The target, a DUF7660 domain-containing protein from Gammaproteobacteria: MLEERILVENKSDLVSLIFSLVKDLRENPEAWQNGDLVSYLEAMAAWVEDMDGYYENTHQAQPECAALNVVADMLMAARVYE

The starting binder, a nanobody: QWQLVESGGGLVQAGGSLRLSCTASGFTISGFALGWYRQTAGNEREWVAWISDGGTPNYADSVKGRFTISRDNAKNTVYLQMNSLKPEDTAVYYCAALFLGRPRSDDDIYWGQGTPVTVSS

Here is the predicted structure of the unmutated complex.
């Protein structure tokens, strides 16, 4: 079961969130609708296309370009990081 | 059946505190943003707070510093801790859940039945 109490306030929190996802996929694979890399990336893209509704409904500001660029850097780097 | 059931409402004196709970049945709250709204007679529901699936809270200006939203996925429950209550906080409080897998559909917000809160002066 994912730990829902991880607030991301710094890089260390983000790393912890990522490892908790890895742990959850290993321990509870049946709970994941998108448990392989291709389907996970496809779901991420689809979610980003629809995400404005989420932020509007939850009274949050839309993400700024800088935040989106960091996500893009992470996705590209993870493909080749050694 | 998917249900959200609120509890913890009641009568409290101004300046007092109250803790609302909302427990989901028929689904797990993992993958949902959870929130609280309130409504007085003759008015639209007013947003109070949301907490994201990742645990990031967001509050209406009228309750910042006084109310705290939290979630406990192991108990399938979201909480609203209400401190320094004012007569203006008197309302029926509703729990809300929004599924991350369908973020563009505001028609898919799940609502509880409501729990009344009365703050006497």
């Amino acid at each position: 079961m994912l730990e829902e109490r991880i607030l991301v306030e710094n890089k260390s929190d983000l790393v912890s969130l990522i490892f908790s996802l890895v742990k959850d996929l290993r321990e509870n694979p049946e709970a994941w609708q998108n448990g392989d890399l291709v389907s996970y990336l496809e779901a991420m893209a689809a979610w980003v296309e629809d995400m404005d509704g989420y932020y509007e409904n939850t009274h949050q500001a839309q993400p700024e370009c800088a935040a989106l660029n960091v996500v893009a850097d992470m996705l590209m780097a993870a493909r080749v990081y050694e | 059946q998917w249900q959200l059931v609120e509890s913890g409402g009641g009568l409290v004196q101004a300046g007092g505190s109250l803790r609302l709970s909302c427990t989901a049945s028929g689904f797990t709250i993992s993958g949902f943003a959870l929130g609280w709204y309130r409504q007085t007679a003759g008015n639209e529901r007013e947003w109070v707070a949301w907490i994201s699936d990742g645990g990031t809270p967001n509050y209406a200006d009228s309750v910042k510093g006084r109310f705290t939203i939290s979630r406990d996925n192991a108990k399938n429950t979201v909480y609203l801790q209400m401190n320094s209550l004012k007569p203006e906080d008197t309302a029926v409080y509703y729990c809300a859940a929004l599924f991350l897998g369908r973020p563009r559909s505001d028609d898919d917000i799940y609502w509880g039945q409501g729990t009344p809160v009365t703050v006497s002066s």

The site combines a helical stretch of the target, including W47, D50, Y54, N57 and T58, with the following loop at H59 and an N-terminal loop around R5 and L7. The nanobody's CDR3 sets L100, P103 and R104 against the patch formed by target W47, D50 and Y54. Its CDR2 reaches target N57, T58 and H59 through W50 and N58, and target L7 through T56. Numbering is sequential along each chain and follows no antibody scheme.

Every structure and outcome here is a computed prediction, with nothing measured at the bench. All substitutions are in the binder, and each mutant is compared with the incumbent, the best design so far.

## Position 103 in CDR3

What happens when a rigid proline gives way to a flexible methionine, P103→M? The mutant comes out behind in the prediction. Proline rests against target W47, D50 and Y54 and shares a backbone hydrogen bond with Y54, whereas the mutant has no reliable placement on the target. The ring may help shape CDR3 in this starting design, which remains the incumbent.

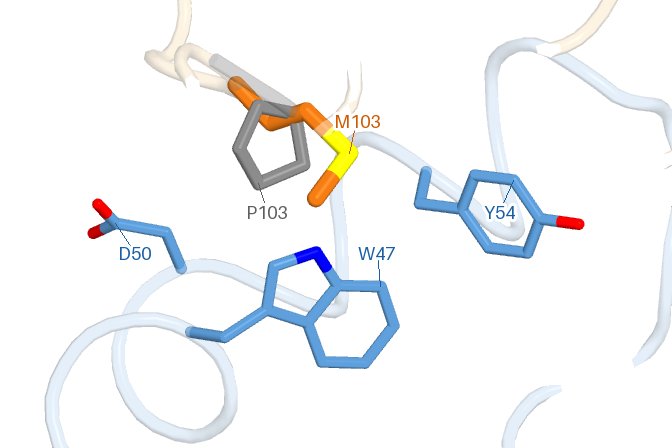
P103→M beside target W47, D50 and Y54, with the old side chain in gray, the new one in orange and target residues in blue. Only one of the repeated predictions is pictured each time, with dashes for its possible hydrogen bonds; the text counts only contacts that most of the models share.

## Position 52 in CDR2

Does one added methyl group, S52→T, make a difference? It is predicted to stabilize the complex. Serine only grazes target Y54, and threonine grazes both Y54 and Q60. More happens elsewhere: binder D53 gains a salt bridge with target R5, and binder N73 a hydrogen bond to the backbone of target E3, although binder D72 comes near the like-charged target E4. The branched side chain may settle CDR2 in a more useful position. T52 is carried forward.

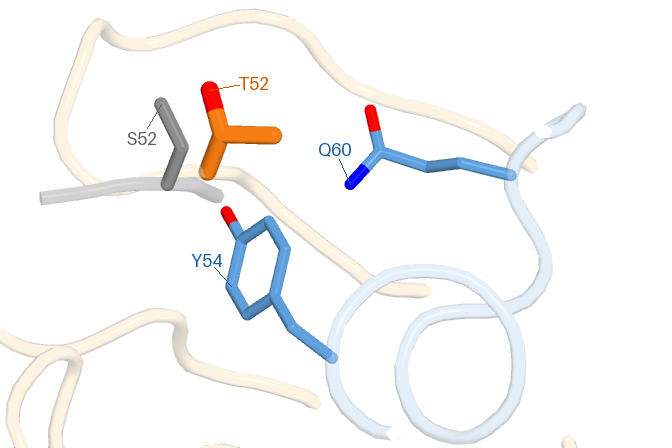
S52→T with target Y54 and Q60.

## Position 31 in CDR1

What should we expect from giving a glycine a side chain, G31→T? This mutant comes out ahead in the prediction and becomes the incumbent. Neither residue keeps a steady contact with the target. The unfavorable approach of binder D72 to target E4 disappears, which may help, but no direct contact explains the gain.

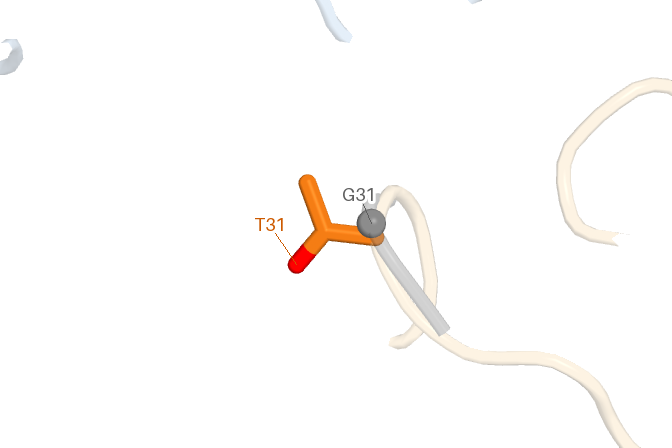
G31→T, with no target residue near enough to be drawn.

## Position 53 in CDR2

How does trading a charge for a hydrocarbon, D53→L, turn out? The substitution is predicted to be deleterious. Aspartate forms a salt bridge with target R5, while leucine merely lies against that arginine. Nonpolar contact seems a poor replacement for a carboxylate here, and D53 stays.

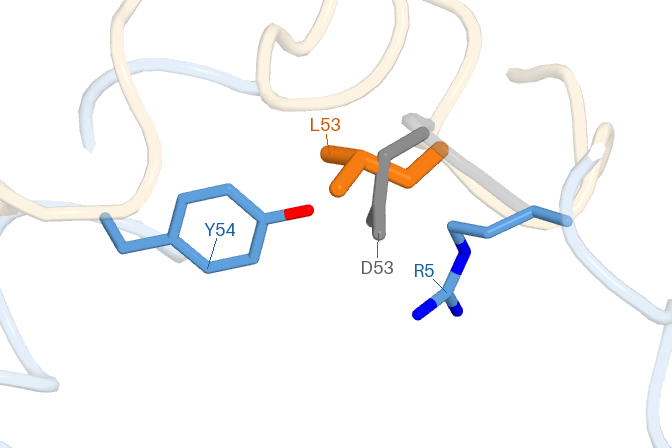
D53→L with target R5 and Y54.

## Back to position 52

Suppose the threonine becomes an acid, T52→D: what follows? The mutant is expected to be a much weaker binder. Aspartate keeps the faint contact with target Y54 and loses the one with Q60. New contacts do appear, from binder A33 to target Y54 and from binder Y37 and W50 to target H59, but added contacts need not mean a better interface. Partly burying a charge with no partner may be the cost. T52 stays.

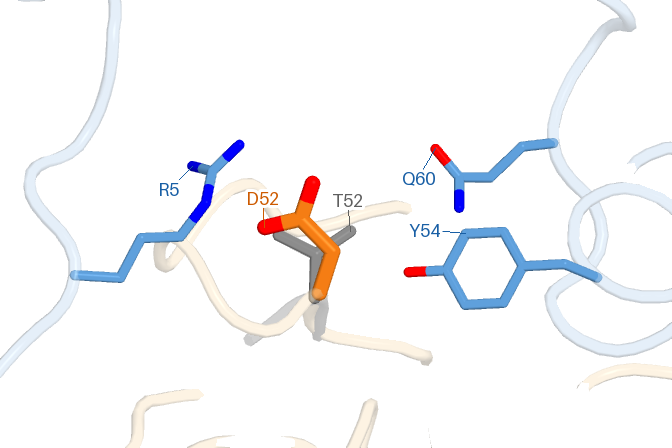
T52→D among target R5, Y54 and Q60.

## Positions 54 and 109

What do G54→D in CDR2 and I109→V in CDR3 do together? They are predicted to destabilize the complex severely and are dropped. In the incumbent, binder G54 skims target R5 and L7, and binder I109 skims target N57. The mutant cannot be placed with confidence. A nearby arginine evidently does not guarantee that an acid will help, though either substitution could be responsible.

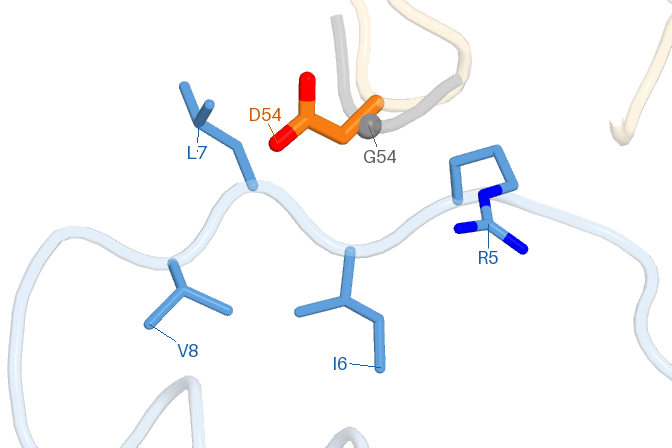
G54→D beside target R5, I6, L7 and V8.

## Back to position 103

How does an acid fare in place of the proline, P103→D? It falls far behind in the prediction. Proline's packing against target W47, D50 and Y54 gives way to a complex too uncertain to interpret. A carboxylate here would face two aromatic rings and another negative charge, a plausible reason for the loss. The incumbent stands.

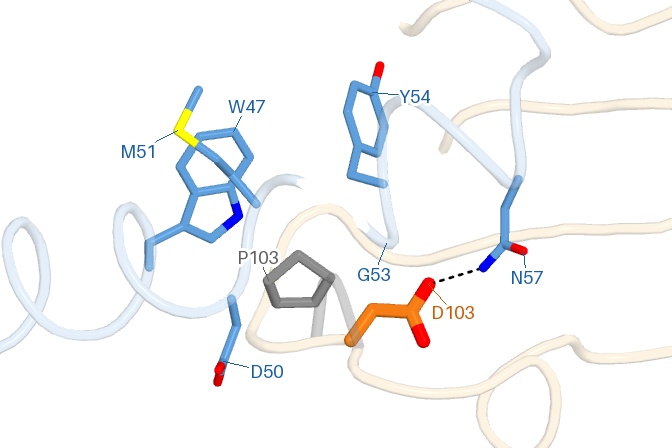
P103→D with nearby target residues, including W47, D50, Y54 and N57.

## Positions 54 and 103

What if G54→L is combined with P103→M? The pair is predicted to be beneficial, and both are carried forward. Where glycine only brushed target R5 and L7, leucine reaches target L17, a match of two hydrophobic side chains. Methionine keeps proline's packing against target W47, D50 and Y54, while its backbone hydrogen bond goes to target N57 instead of Y54. Binder N73 gains packing with target E3, but binder D53 loses its salt bridge and binder L98 its contact with target Y54.

Methionine alone came out behind in an earlier background, so it is tempting to credit leucine. No mutant isolates G54→L, however, and the gain belongs to the pair.

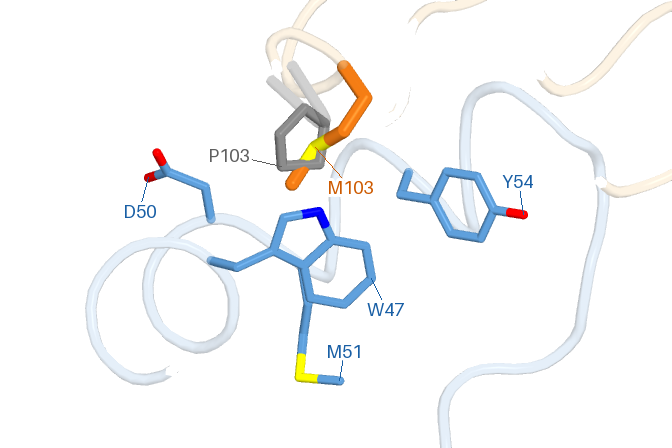
P103→M against target W47, D50, M51 and Y54.

## Histidine at position 103

Is a polar ring better or worse than methionine, M103→H? The mutant is expected to be a weaker binder. Histidine retains the packing against target W47, D50 and Y54 and the backbone bond to N57, and even adds hydrogen bonds to target W47 and the backbone of Y54. These contacts do not explain the loss, though stripping water from a polar ring may cost more than the new bonds return. M103 stays.

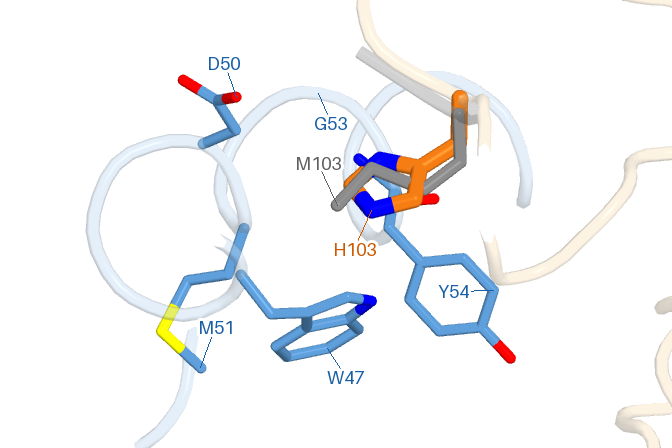
M103→H with target W47, D50, M51, G53 and Y54.

## Positions 55 and 56

What comes of two adjacent valines in CDR2, G55→V and T56→V? The prediction puts this mutant far behind, and neither is kept. Binder G55 lightly touches target R5 and L7, and binder T56 now only grazes L7. The valines make fuller contact, V55 with target R5 and V56 with target L7. The turn may need glycine's backbone freedom or threonine's hydroxyl, but the two effects cannot be separated.

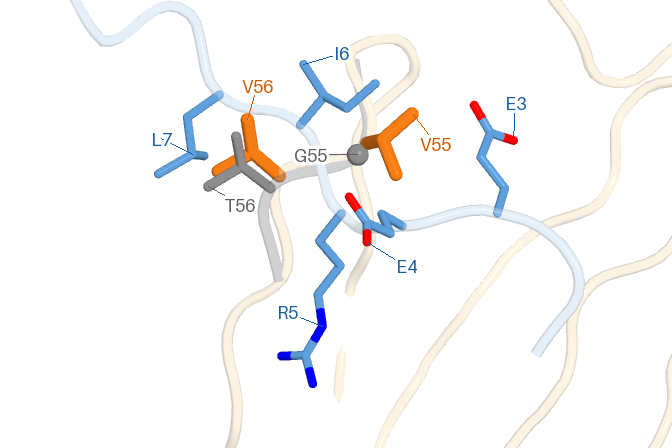
G55→V and T56→V along target E3, E4, R5, I6 and L7.

## Positions 54 and 58

How about enlarging two CDR2 side chains, L54→W and N58→Q? Together they are predicted to be strongly deleterious. Tryptophan trades leucine's contact with target L17 for a backbone hydrogen bond with target V8. Glutamine leans on target Q60, giving up asparagine's hydrogen bonds to the backbone of target T58 and H59. Binder residues 51 to 53 gain contacts with target R5, while binder M103 loses target D50. The interface seems to shift away from a better fit, through either substitution or both, and the incumbent remains.

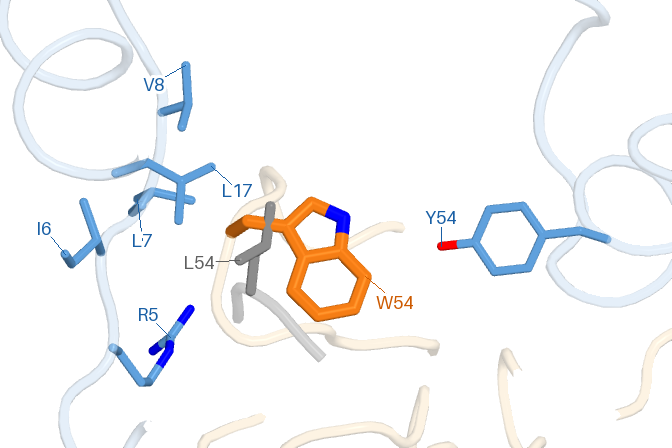
L54→W with nearby target residues, including R5, V8, L17 and Y54.

## Position 106 in CDR3

What does introducing a proline, D106→P, do? It is predicted to stabilize the complex, giving a new incumbent. Aspartate's backbone hydrogen bond to target N57 dwindles to a light touch, while binder L98 regains its packing against target Y54. Proline restricts the backbone and may hold CDR3 in a shape worth more than the lost bond.

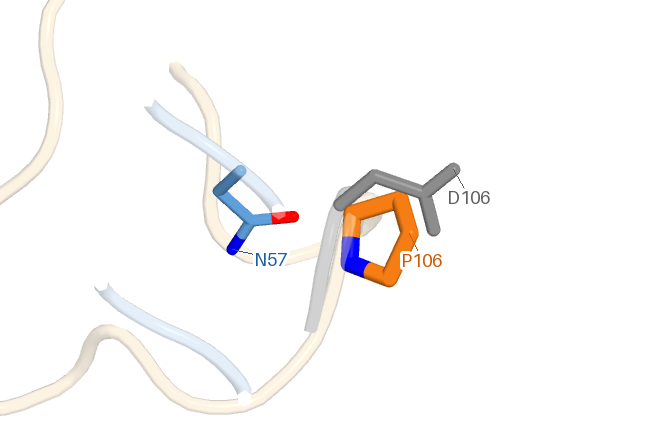
D106→P next to target N57.

## Position 100 in CDR3

Where does swapping leucine for an acid, L100→D, leave the design? It ends up far behind in the prediction. Leucine lies against target Y54 and hydrogen bonds through its backbone to target W47, whereas the mutant finds no dependable binding arrangement. This aromatic patch probably favors a nonpolar cover over a charge. L100 stays.

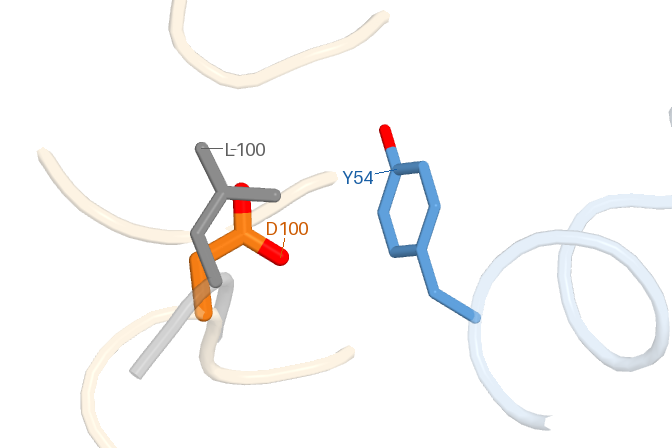
L100→D beside target Y54.

## Lysine at position 54

And what of a positive charge in CDR2, L54→K? The mutant is expected to be a far weaker binder. In the current incumbent, leucine packs against target L17 and shares a backbone hydrogen bond with target I6. Lysine makes only glancing contacts with target E4 through L7. Binder N73 gains contact with target E4, but binder L98 loses target Y54. This single substitution supports the idea that hydrophobic contact matters here, and L54 is retained.

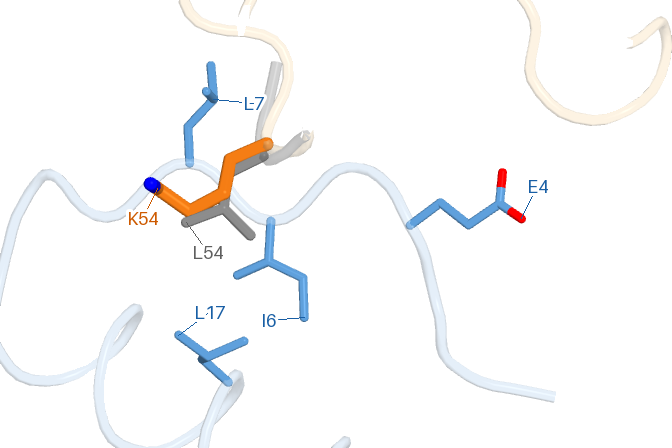
L54→K with target E4, I6, L7 and L17.

## Back to position 53

How does an aromatic ring compare with the acid, D53→F? It is predicted to destabilize the complex. Aspartate by now only grazes target Y54, and phenylalanine does no more, while binder L98 loses its packing on that tyrosine. With no salt bridge left to lose, the common thread with D53→L may be that this position prefers a small polar residue. D53 stays.

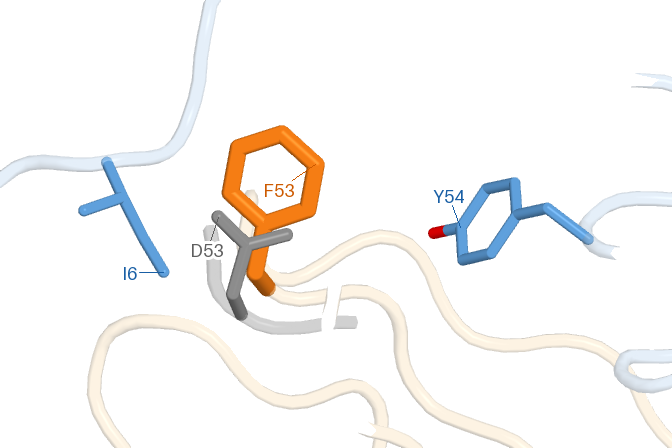
D53→F near target I6 and Y54.

## Positions 54 and 106

What results from pairing L54→I with P106→Q? The mutant comes out behind in the prediction and is set aside. Isoleucine rests on target V8, without leucine's contact with target L17 or its backbone bond to target I6. Glutamine, like proline, just brushes target N57. Altered branching at one position or a looser loop at the other could account for the result.

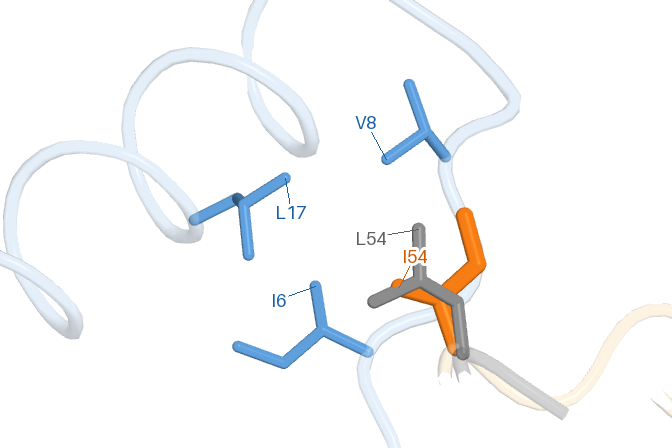
L54→I with target I6, V8 and L17.

## Position 50 in CDR2

What happens when one large side chain replaces another, W50→R? The substitution is predicted to be highly deleterious. Tryptophan lies against target T58 and hydrogen bonds to the backbone of target N57, while the arginine mutant has no trustworthy placement. Arginine can also donate hydrogen bonds, so the difference probably lies in the broad, rigid, uncharged ring. W50 stays.

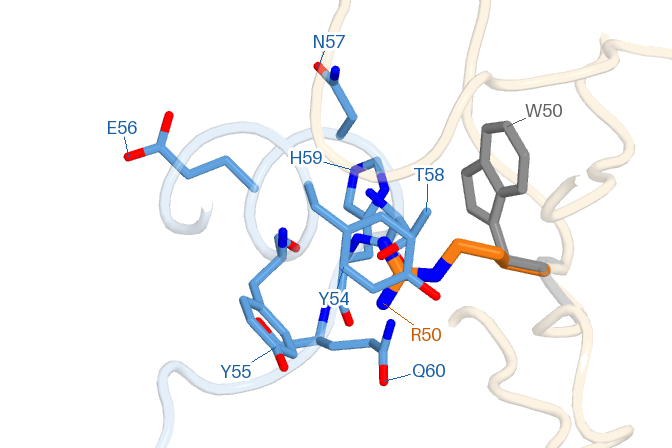
W50→R laid onto the incumbent's pose, beside target residues Y54 through Q60.

## What this target wants

The best design overall: QWQLVESGGGLVQAGGSLRLSCTASGFTISTFALGWYRQTAGNEREWVAWITDLGTPNYADSVKGRFTISRDNAKNTVYLQMNSLKPEDTAVYYCAALFLGRMRSPDDIYWGQGTPVTVSS

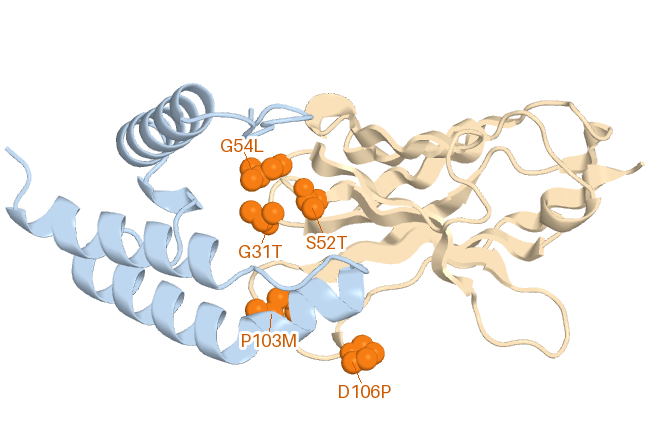
The whole final complex, with the target in pale blue, the binder in pale orange and side chains that differ from the start as orange spheres.

This design carries G31→T, S52→T, G54→L, P103→M and D106→P. It comes out far ahead of the start in the prediction, with a confidently modelled interface.

The predictions favor nonpolar side chains at binder L98, L100 and M103 over the aromatic patch around target Y54, with binder R104 supplying a salt bridge to target D50. The backbones of binder M103 and S105 hydrogen bond to target N57. Alongside, binder W50 offers a flat ring and binder N58 a short amide, together bonding to the target backbone from N57 to H59, while the binder's framework W47 rests on target H59. Toward the target's N terminus, leucine is favored at binder position 54, where it meets target L17 and the backbone of I6, and binder N73 bonds to the backbone of target E3.

Residues with little direct contact also count: the predictions prefer threonine at binder positions 31 and 52, aspartate at 53 and proline at 106. They disfavor acids at 52, 100 and 103, histidine at 103, arginine at 50, lysine at 54, large hydrophobic residues at 53, and paired valines at 55 and 56. Above all, they favor keeping the hydrophobic contacts free of added charge and preserving the fit of the loops, even when a substitution offers extra contacts.